The target is the transcription regulator PadR N-terminal domain-containing protein from Actinomycetes.

Target sequence: MADGNPQLTPAAFQTLLALAKGRAHGYAIMGFVDEVSGGTDRLGPGTLYRTLGRLVADGLVEEAPDASEDQPHDSRRRYYRLTRAGREVAAREAEFLSRLVAVADQAGLLKRAESA

Starting minibinder sequence: MSEREIDRLIERLWENDNPEAARALGRLVRSRRGRRRVRRLARRWFEENGPPGDFMDAFEYLEARA

Structure prediction before any mutation:
């Protein structure tokens, strides 16, 4: 699986990125995707949970055990984290995209890409 | 708006991020009363149809759009 070329939608890749820094619940993932896309790829709850379902089924994401289980039952949230395979897939995709951005930059398509 | 209508909006939001459902629910949660109704009905829907934790994420999504 690590050598394959999995079909990652933008939502799936951005979800993996949201989890790369640590476990997160769904609202945090939606906020991350909105931020990194500049609002152009807003991720609603329906798409998010279908995407998470696929990523869990593919072994790239798993539900994380959570200290929030100590909280009131109706406030409890599900947290998610990358598996080892998920980190490897995300890293491979990120490396591929980095190479594409470098080509785009050489072609003059990026004017200020390195500025935050 | 009736509870049946709100249930339908919640289902459409969950199934396909329907933008009209998101806007309609977002308007309802602007008031304290509408927020309580939507929270109650969404929690019931998720208890019947999904994990309860996902209710909180969906509810925060609606509040951010209000």
């Amino acid at each position: 699986m690590a050598d394959g070329n999995p079909q990652l939608t933008p939502a799936a890749f951005q979800t993996l990125l949201a989890l790369a820094k640590g476990r997160a619940h769904g609202y945090a993932i939606m906020g991350f995707v909105d931020e990194v896309s500049g609002g152009t790829d807003r991720l609603g709850p329906g798409t998010l949970y279908r995407t998470l379902g696929r990523l869990v089924a593919d072994g790239l994401v798993e539900e994380a055990p959570d200290a929030s289980e100590d909280q009131p039952h109706d406030s409890r949230r599900r947290y998610y984290r990358l598996t080892r395979a998920g980190r490897e897939v995300a890293a491979r995709e990120a490396e591929f995209l980095s190479r594409l951005v470098a080509v785009a930059d050489q072609a003059g398509l990026l004017k200020r890409a390195e500025s935050a | 708006m009736s509870e049946r209508e709100i249930d339908r909006l919640i289902e459409r939001l969950w199934e396909n991020d329907n933008p009209e459902a998101a806007r309609a629910l977002g308007r309802l949660v602007r008031s304290r009363r509408g927020r309580r109704r939507v929270r109650r009905l969404a929690r019931r829907w998720f208890e019947e149809n999904g994990p309860p934790g996902d209710f909180m994420d969906a509810f925060e999504y609606l509040e951010a759009r209000a």

Nothing here was measured; all structures and binding effects are computational predictions.

Let's talk about E15D. It leaves predicted binding about the same, so the starting design stays as the template, the design each variant builds on. The edit shortens an acidic side chain in the binder's first helix, but neither version docks convincingly, leaving no contacts to compare.

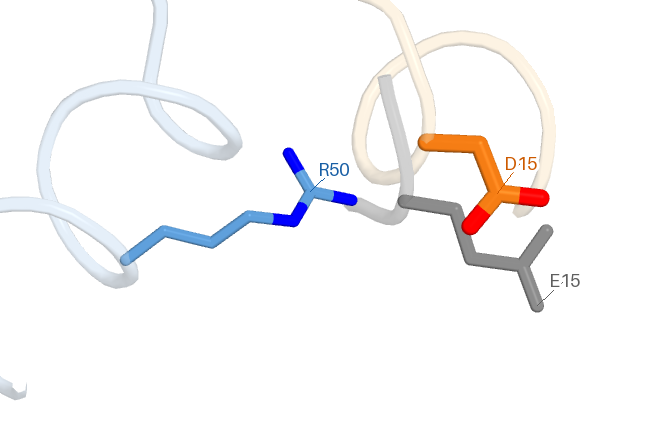
E15D near target Arg50, with the old side chain gray, the new one orange and the target residue blue. These views use one predicted model apiece and draw its polar contacts as dashes; the description keeps to bonds found in a majority of the models.

Here is the call for E15L+D17T: predicted binding is down. The binder gives up acids in helix 1 and the following loop. With no reliable pose before or after, the contacts cannot say why, and neither edit is kept.

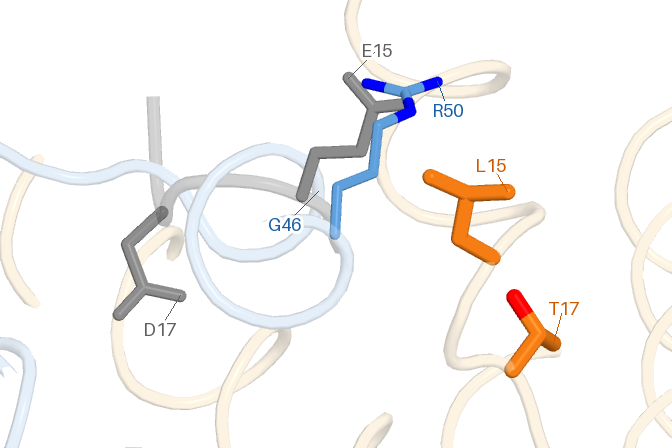
E15L+D17T with target Gly46 and Arg50, the old binder overlaid on the new pose.

W14M on the binder: predicted binding is up against the template. A defined complex emerges, in which Met14 lies against target Pro45 and Gly46 and its backbone hydrogen-bonds to target Arg50. A slim, flexible methionine probably fits where the rigid indole could not. This variant becomes the template.

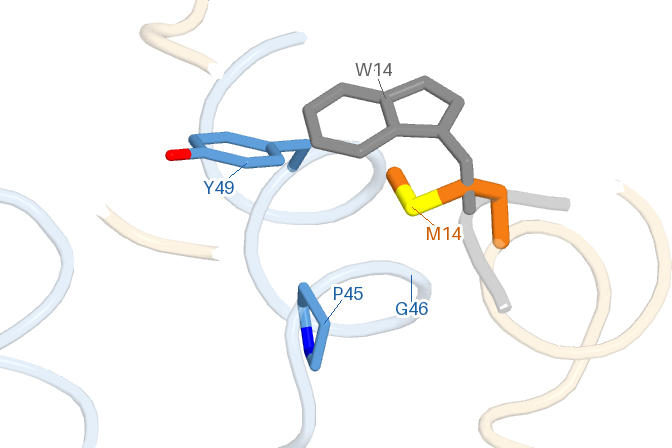
W14M beside target Pro45, Gly46 and Tyr49.

With D17R+F46L, predicted affinity falls sharply. In the template, binder Asp17 hydrogen-bonds to the backbone of target Gly44, Gly46 and Thr47 and to the Thr47 side chain, while binder Phe46 rests on target Tyr49. The variant no longer docks reliably, and this pair alone cannot tell us which edit is responsible.

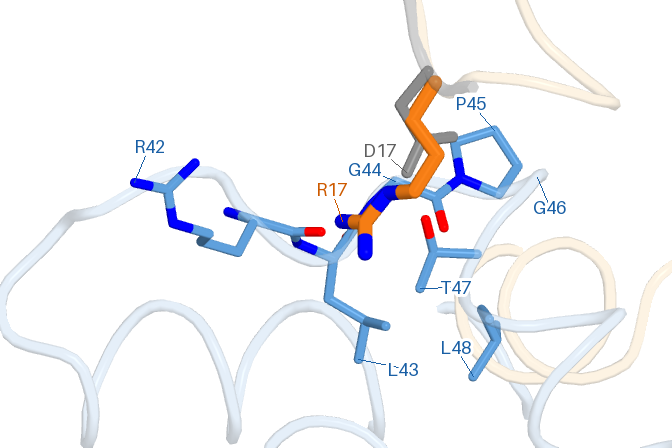
D17R overlaid on the earlier pose, along target Arg42 through Leu48.

Swapping in N16W is expected to leave a much weaker binder. Asn16, in the binder's loop, only grazes target Arg50, yet tryptophan there costs the defined pose. So slight a contact hardly explains that; perhaps the large ring disturbs the loop that presents Asp17.

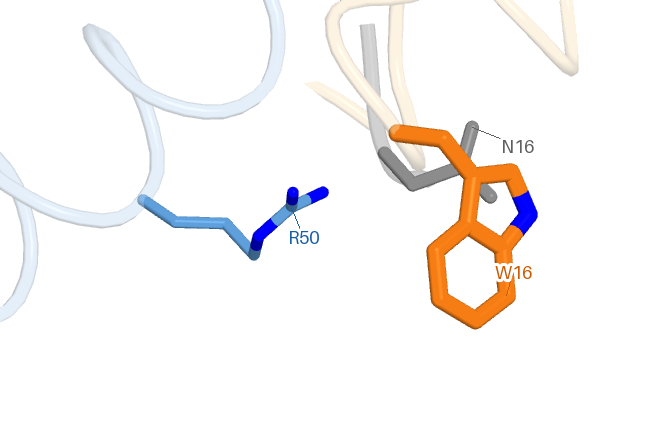
N16W next to target Arg50.

The A58F+R65N edits greatly reduce predicted affinity, and the docking becomes uncertain. In binder helix 4, Ala58 sits against target Pro45, whereas Arg65 has no lasting partner. I suspect phenylalanine overfills the alanine's space, though neither edit is tested alone.

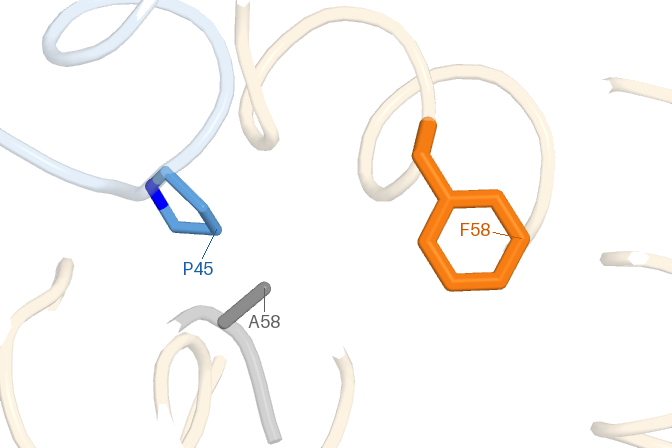
A58F overlaid on the earlier pose, beside target Pro45.

Let's talk about D57L+Y61R. It badly hurts predicted binding. Binder Asp57 normally nestles against target His25, Gly26 and Tyr27, hydrogen-bonding to the Gly26 and Tyr27 backbone and to Tyr49, and forming a salt bridge with Arg77. Binder Tyr61 covers target Met30, Gly44 and Pro45. Leucine cannot make those polar bonds, and arginine brings charge to a largely nonpolar patch, so either could explain why no clear pose remains.

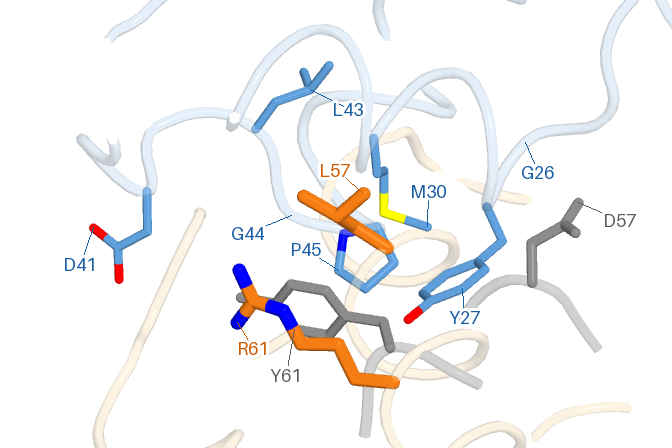
D57L+Y61R overlaid on the earlier pose, with target Gly26, Tyr27, Met30 and Pro45.

Here is the call for D17Y+D54W: predicted binding is far down, with no dependable pose. Besides removing the binder's Asp17 carboxylate, this variant replaces its Asp54, which leans on target Arg78, hydrogen-bonds to the target's Arg77 backbone and uses its own backbone to bond to target Tyr49. Bulky aromatics may suit neither polar site, but their effects are not separated here.

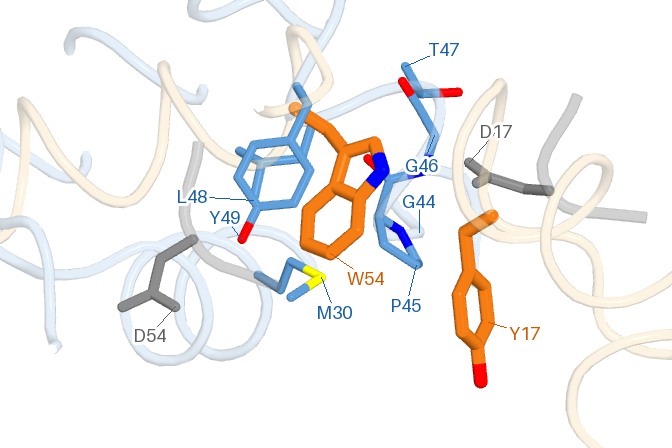
D17Y+D54W overlaid on the earlier pose, with target Met30 and Gly44 through Tyr49.

L13R on the binder: modelled binding is far below the template's. Leu13, in helix 1, joins binder Met14, Ala58 and Tyr61 around target Pro45. With arginine the binder finds no settled placement, plausibly because a charge is costly to bury in that nonpolar cluster.

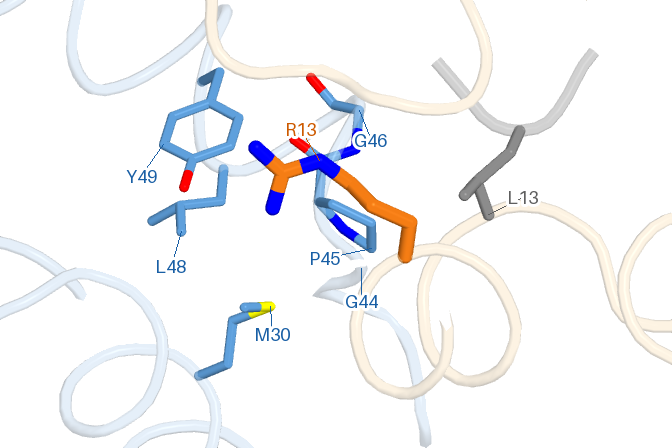
L13R overlaid on the earlier pose, near target Met30, Pro45 and Tyr49.

With D17R alone, predicted affinity falls steeply and the pose is again lost, so this edit does damage even without F46L. Binder Asp17 meets the start of a target helix, at Gly46 and Thr47, where exposed backbone NH groups typically welcome a carboxylate. Arginine's side chain is long, positive and unable to accept those hydrogen bonds, which likely explains the drop.

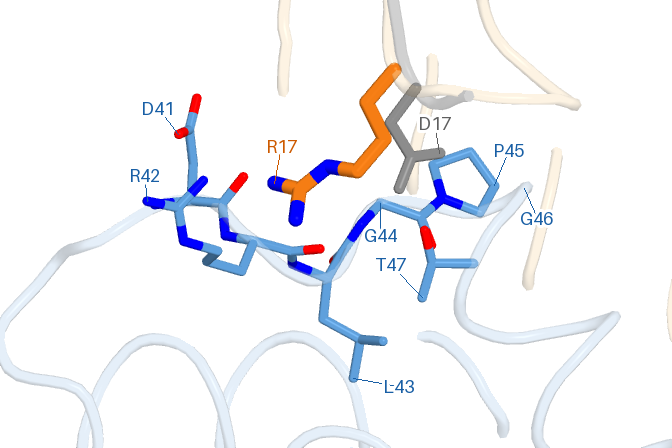
D17R overlaid on the earlier pose, along target Asp41 through Thr47.

Swapping in E60Q is predicted to make a stronger binder. In helix 4, Gln60 keeps the glutamate's contact with target Tyr27 and trades its salt bridge to target Arg77 for a hydrogen bond. Elsewhere, binder Gly53 gains a backbone-to-backbone hydrogen bond with target Arg78, while binder Met14 loses touch with target Gly46. Since binder Asp57 already pairs with that same Arg77, a neutral neighbor may ease crowding of negative charge. The edit joins the template.

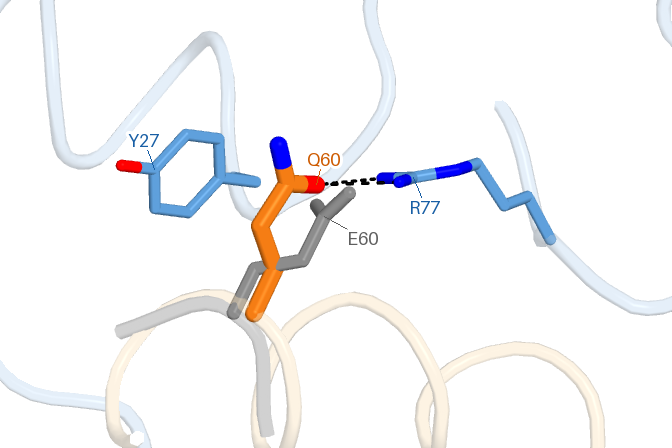
E60Q with target Tyr27 and Arg77.

The D57L edit by itself strongly reduces computed affinity. In this template, binder Asp57 hydrogen-bonds to target His25 and the Gly26 and Tyr27 backbone, and pairs with target Arg77. Leucine is similar in size but yields no credible complex, suggesting that the carboxylate is what counts, again at the start of a target helix.

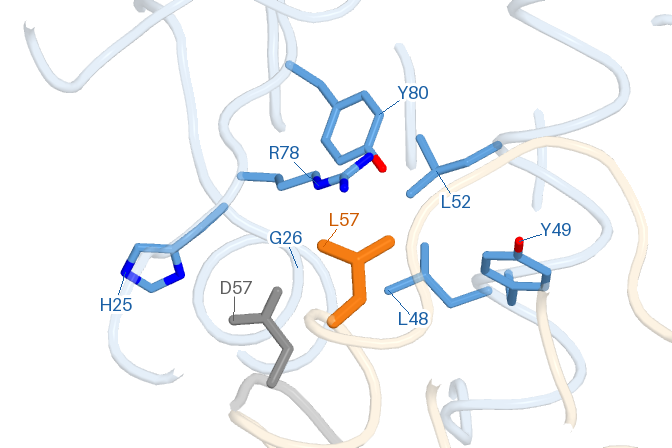
D57L among target His25, Gly26, Tyr49, Arg78 and Tyr80.

Let's talk about D17N. It hurts predicted binding. The aspartate's hydrogen bonds disappear and the binder shifts, leaving Asn17 just brushing target Asp34, Leu43 and Gly44. Binder Tyr61 picks up target Tyr27, but binder Leu13, Glu15 and Gly53 let go of target Pro45, Arg50 and Arg78, respectively. Asparagine has nearly aspartate's shape, so the charged group seems to hold this loop in place.

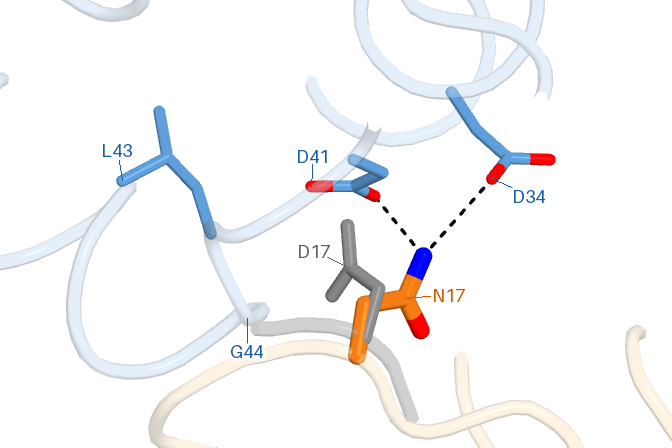
D17N with target Asp34, Asp41, Leu43 and Gly44, the old binder overlaid on the new pose.

Here is the call for M56L: predicted binding is up, and the edit is carried forward. In binder helix 4, Met56 lay against target Arg76 and Arg77, whereas Leu56 meets target Ser75. Binder Asn49 and Pro51 lose their contacts with target Tyr49, and binder Asp57 its bond to target Gly26. These changes do not readily explain the gain.

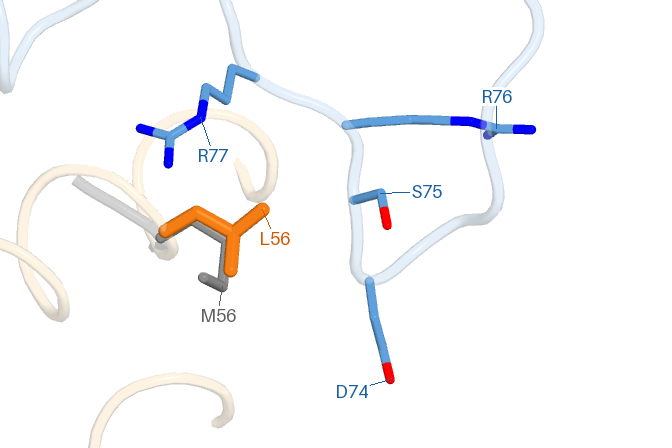
M56L beside target Asp74 through Arg77.

D17Y on the binder: predicted binding is far down against the template, with no trustworthy docking even without D54W. A tyrosine ring presumably cannot tuck against target Gly44, Gly46 and Thr47 or reproduce the aspartate's hydrogen bonds there.

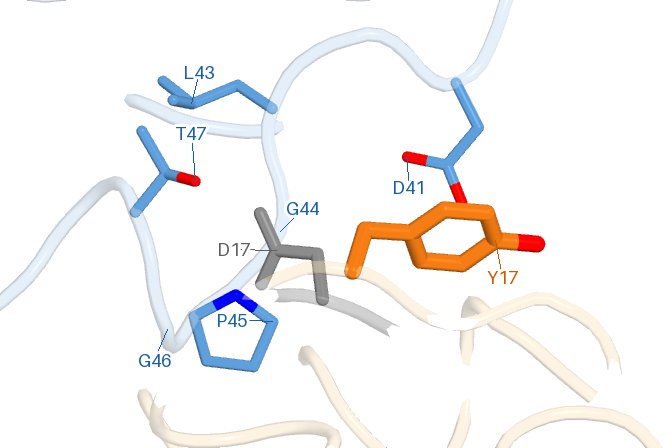
D17Y overlaid on the earlier pose, near target Asp41 and Leu43 through Thr47.

With M14L, predicted affinity falls a long way. Binder Leu14 still touches target Pro45, but the backbone hydrogen bond from this position to target Arg50 goes, while binder Asp57 regains its bond to target Gly26. That is little change for so large a drop. Since methionine also outdoes tryptophan, the site may need an unbranched, flexible chain.

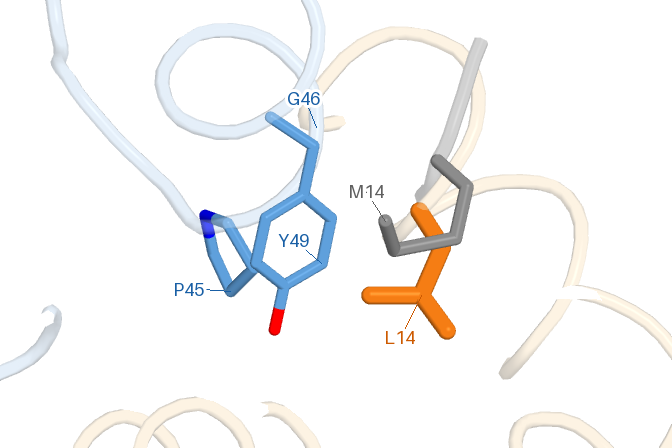
M14L beside target Pro45, Gly46 and Tyr49.

Swapping in D57T is expected to give a far weaker binder, and no firm pose survives. Threonine is polar, but it cannot form the salt bridge to target Arg77 and probably cannot span target His25 and the Tyr27 backbone. As with leucine, the missing carboxylate is the likely cause.

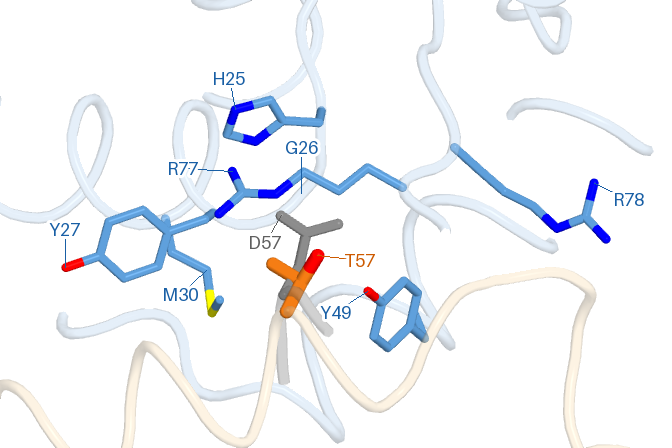
D57T among target His25, Gly26, Tyr27 and Arg77.

The P51M+Y61W edits enhance predicted affinity, and both are kept. In a binder loop, Pro51 touched target Arg78, whereas Met51 lies on target Tyr49. Binder Trp61 retains the tyrosine's contacts with target Met30, Gly44 and Pro45, gives up its contact and hydrogen bond with target Asp41, and reaches target Tyr27. Binder Asp54 also gains a salt bridge to target Arg78. Better nonpolar coverage may be the reason, but neither edit can be credited alone.

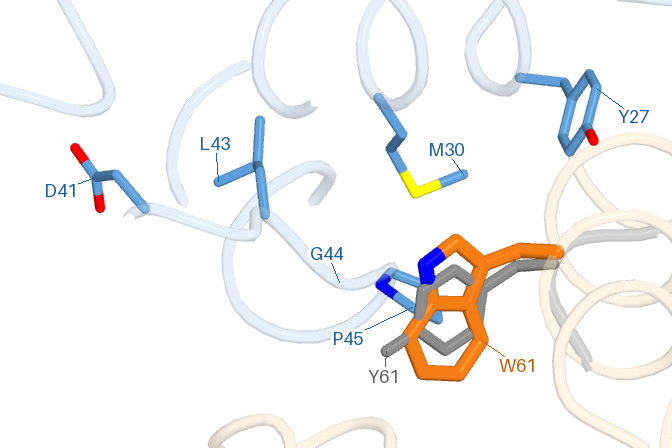
Y61W with target Tyr27, Met30, Asp41, Gly44 and Pro45.

That variant is the best overall. It carries W14M+P51M+M56L+E60Q+Y61W, has a confidently modelled interface, and is predicted to bind far better than the start.

Final sequence: MSEREIDRLIERLMENDNPEAARALGRLVRSRRGRRRVRRLARRWFEENGMPGDFLDAFQWLEARA

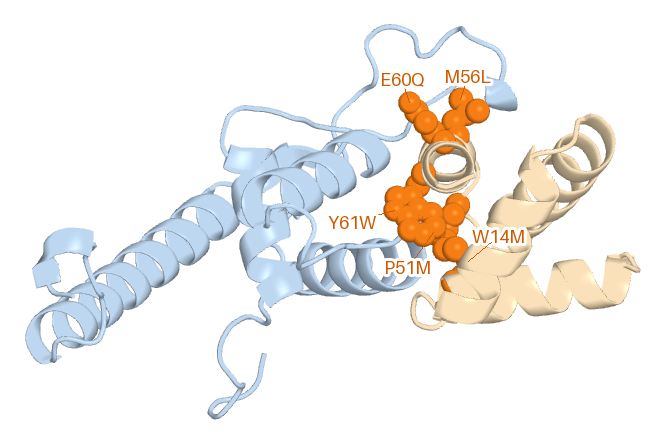
The whole final complex, with the target pale blue, the binder pale orange and side chains that differ from the start as orange spheres.

For this target, the predictions favor aspartates at the starts of its helices: binder Asp17 against target Gly44, Gly46 and Thr47, and binder Asp57 against target His25 and Tyr27, paired with Arg77. Between them, they favor a close nonpolar fit around target Pro45, supplied by binder Leu13, a flexible Met14, probably a small Ala58, and an aromatic at 61. In the best model, binder Phe46 and Met51 cover target Tyr49 and binder Asp54 pairs with target Arg78, though none is tested singly. Near target Arg77, the preferred binder residues are leucine at 56 and neutral glutamine at 60.

The predictions argue against replacing binder Asp17, even with asparagine, or Asp57. They also disfavor arginine at binder position 13, leucine or tryptophan at 14, and tryptophan at 16.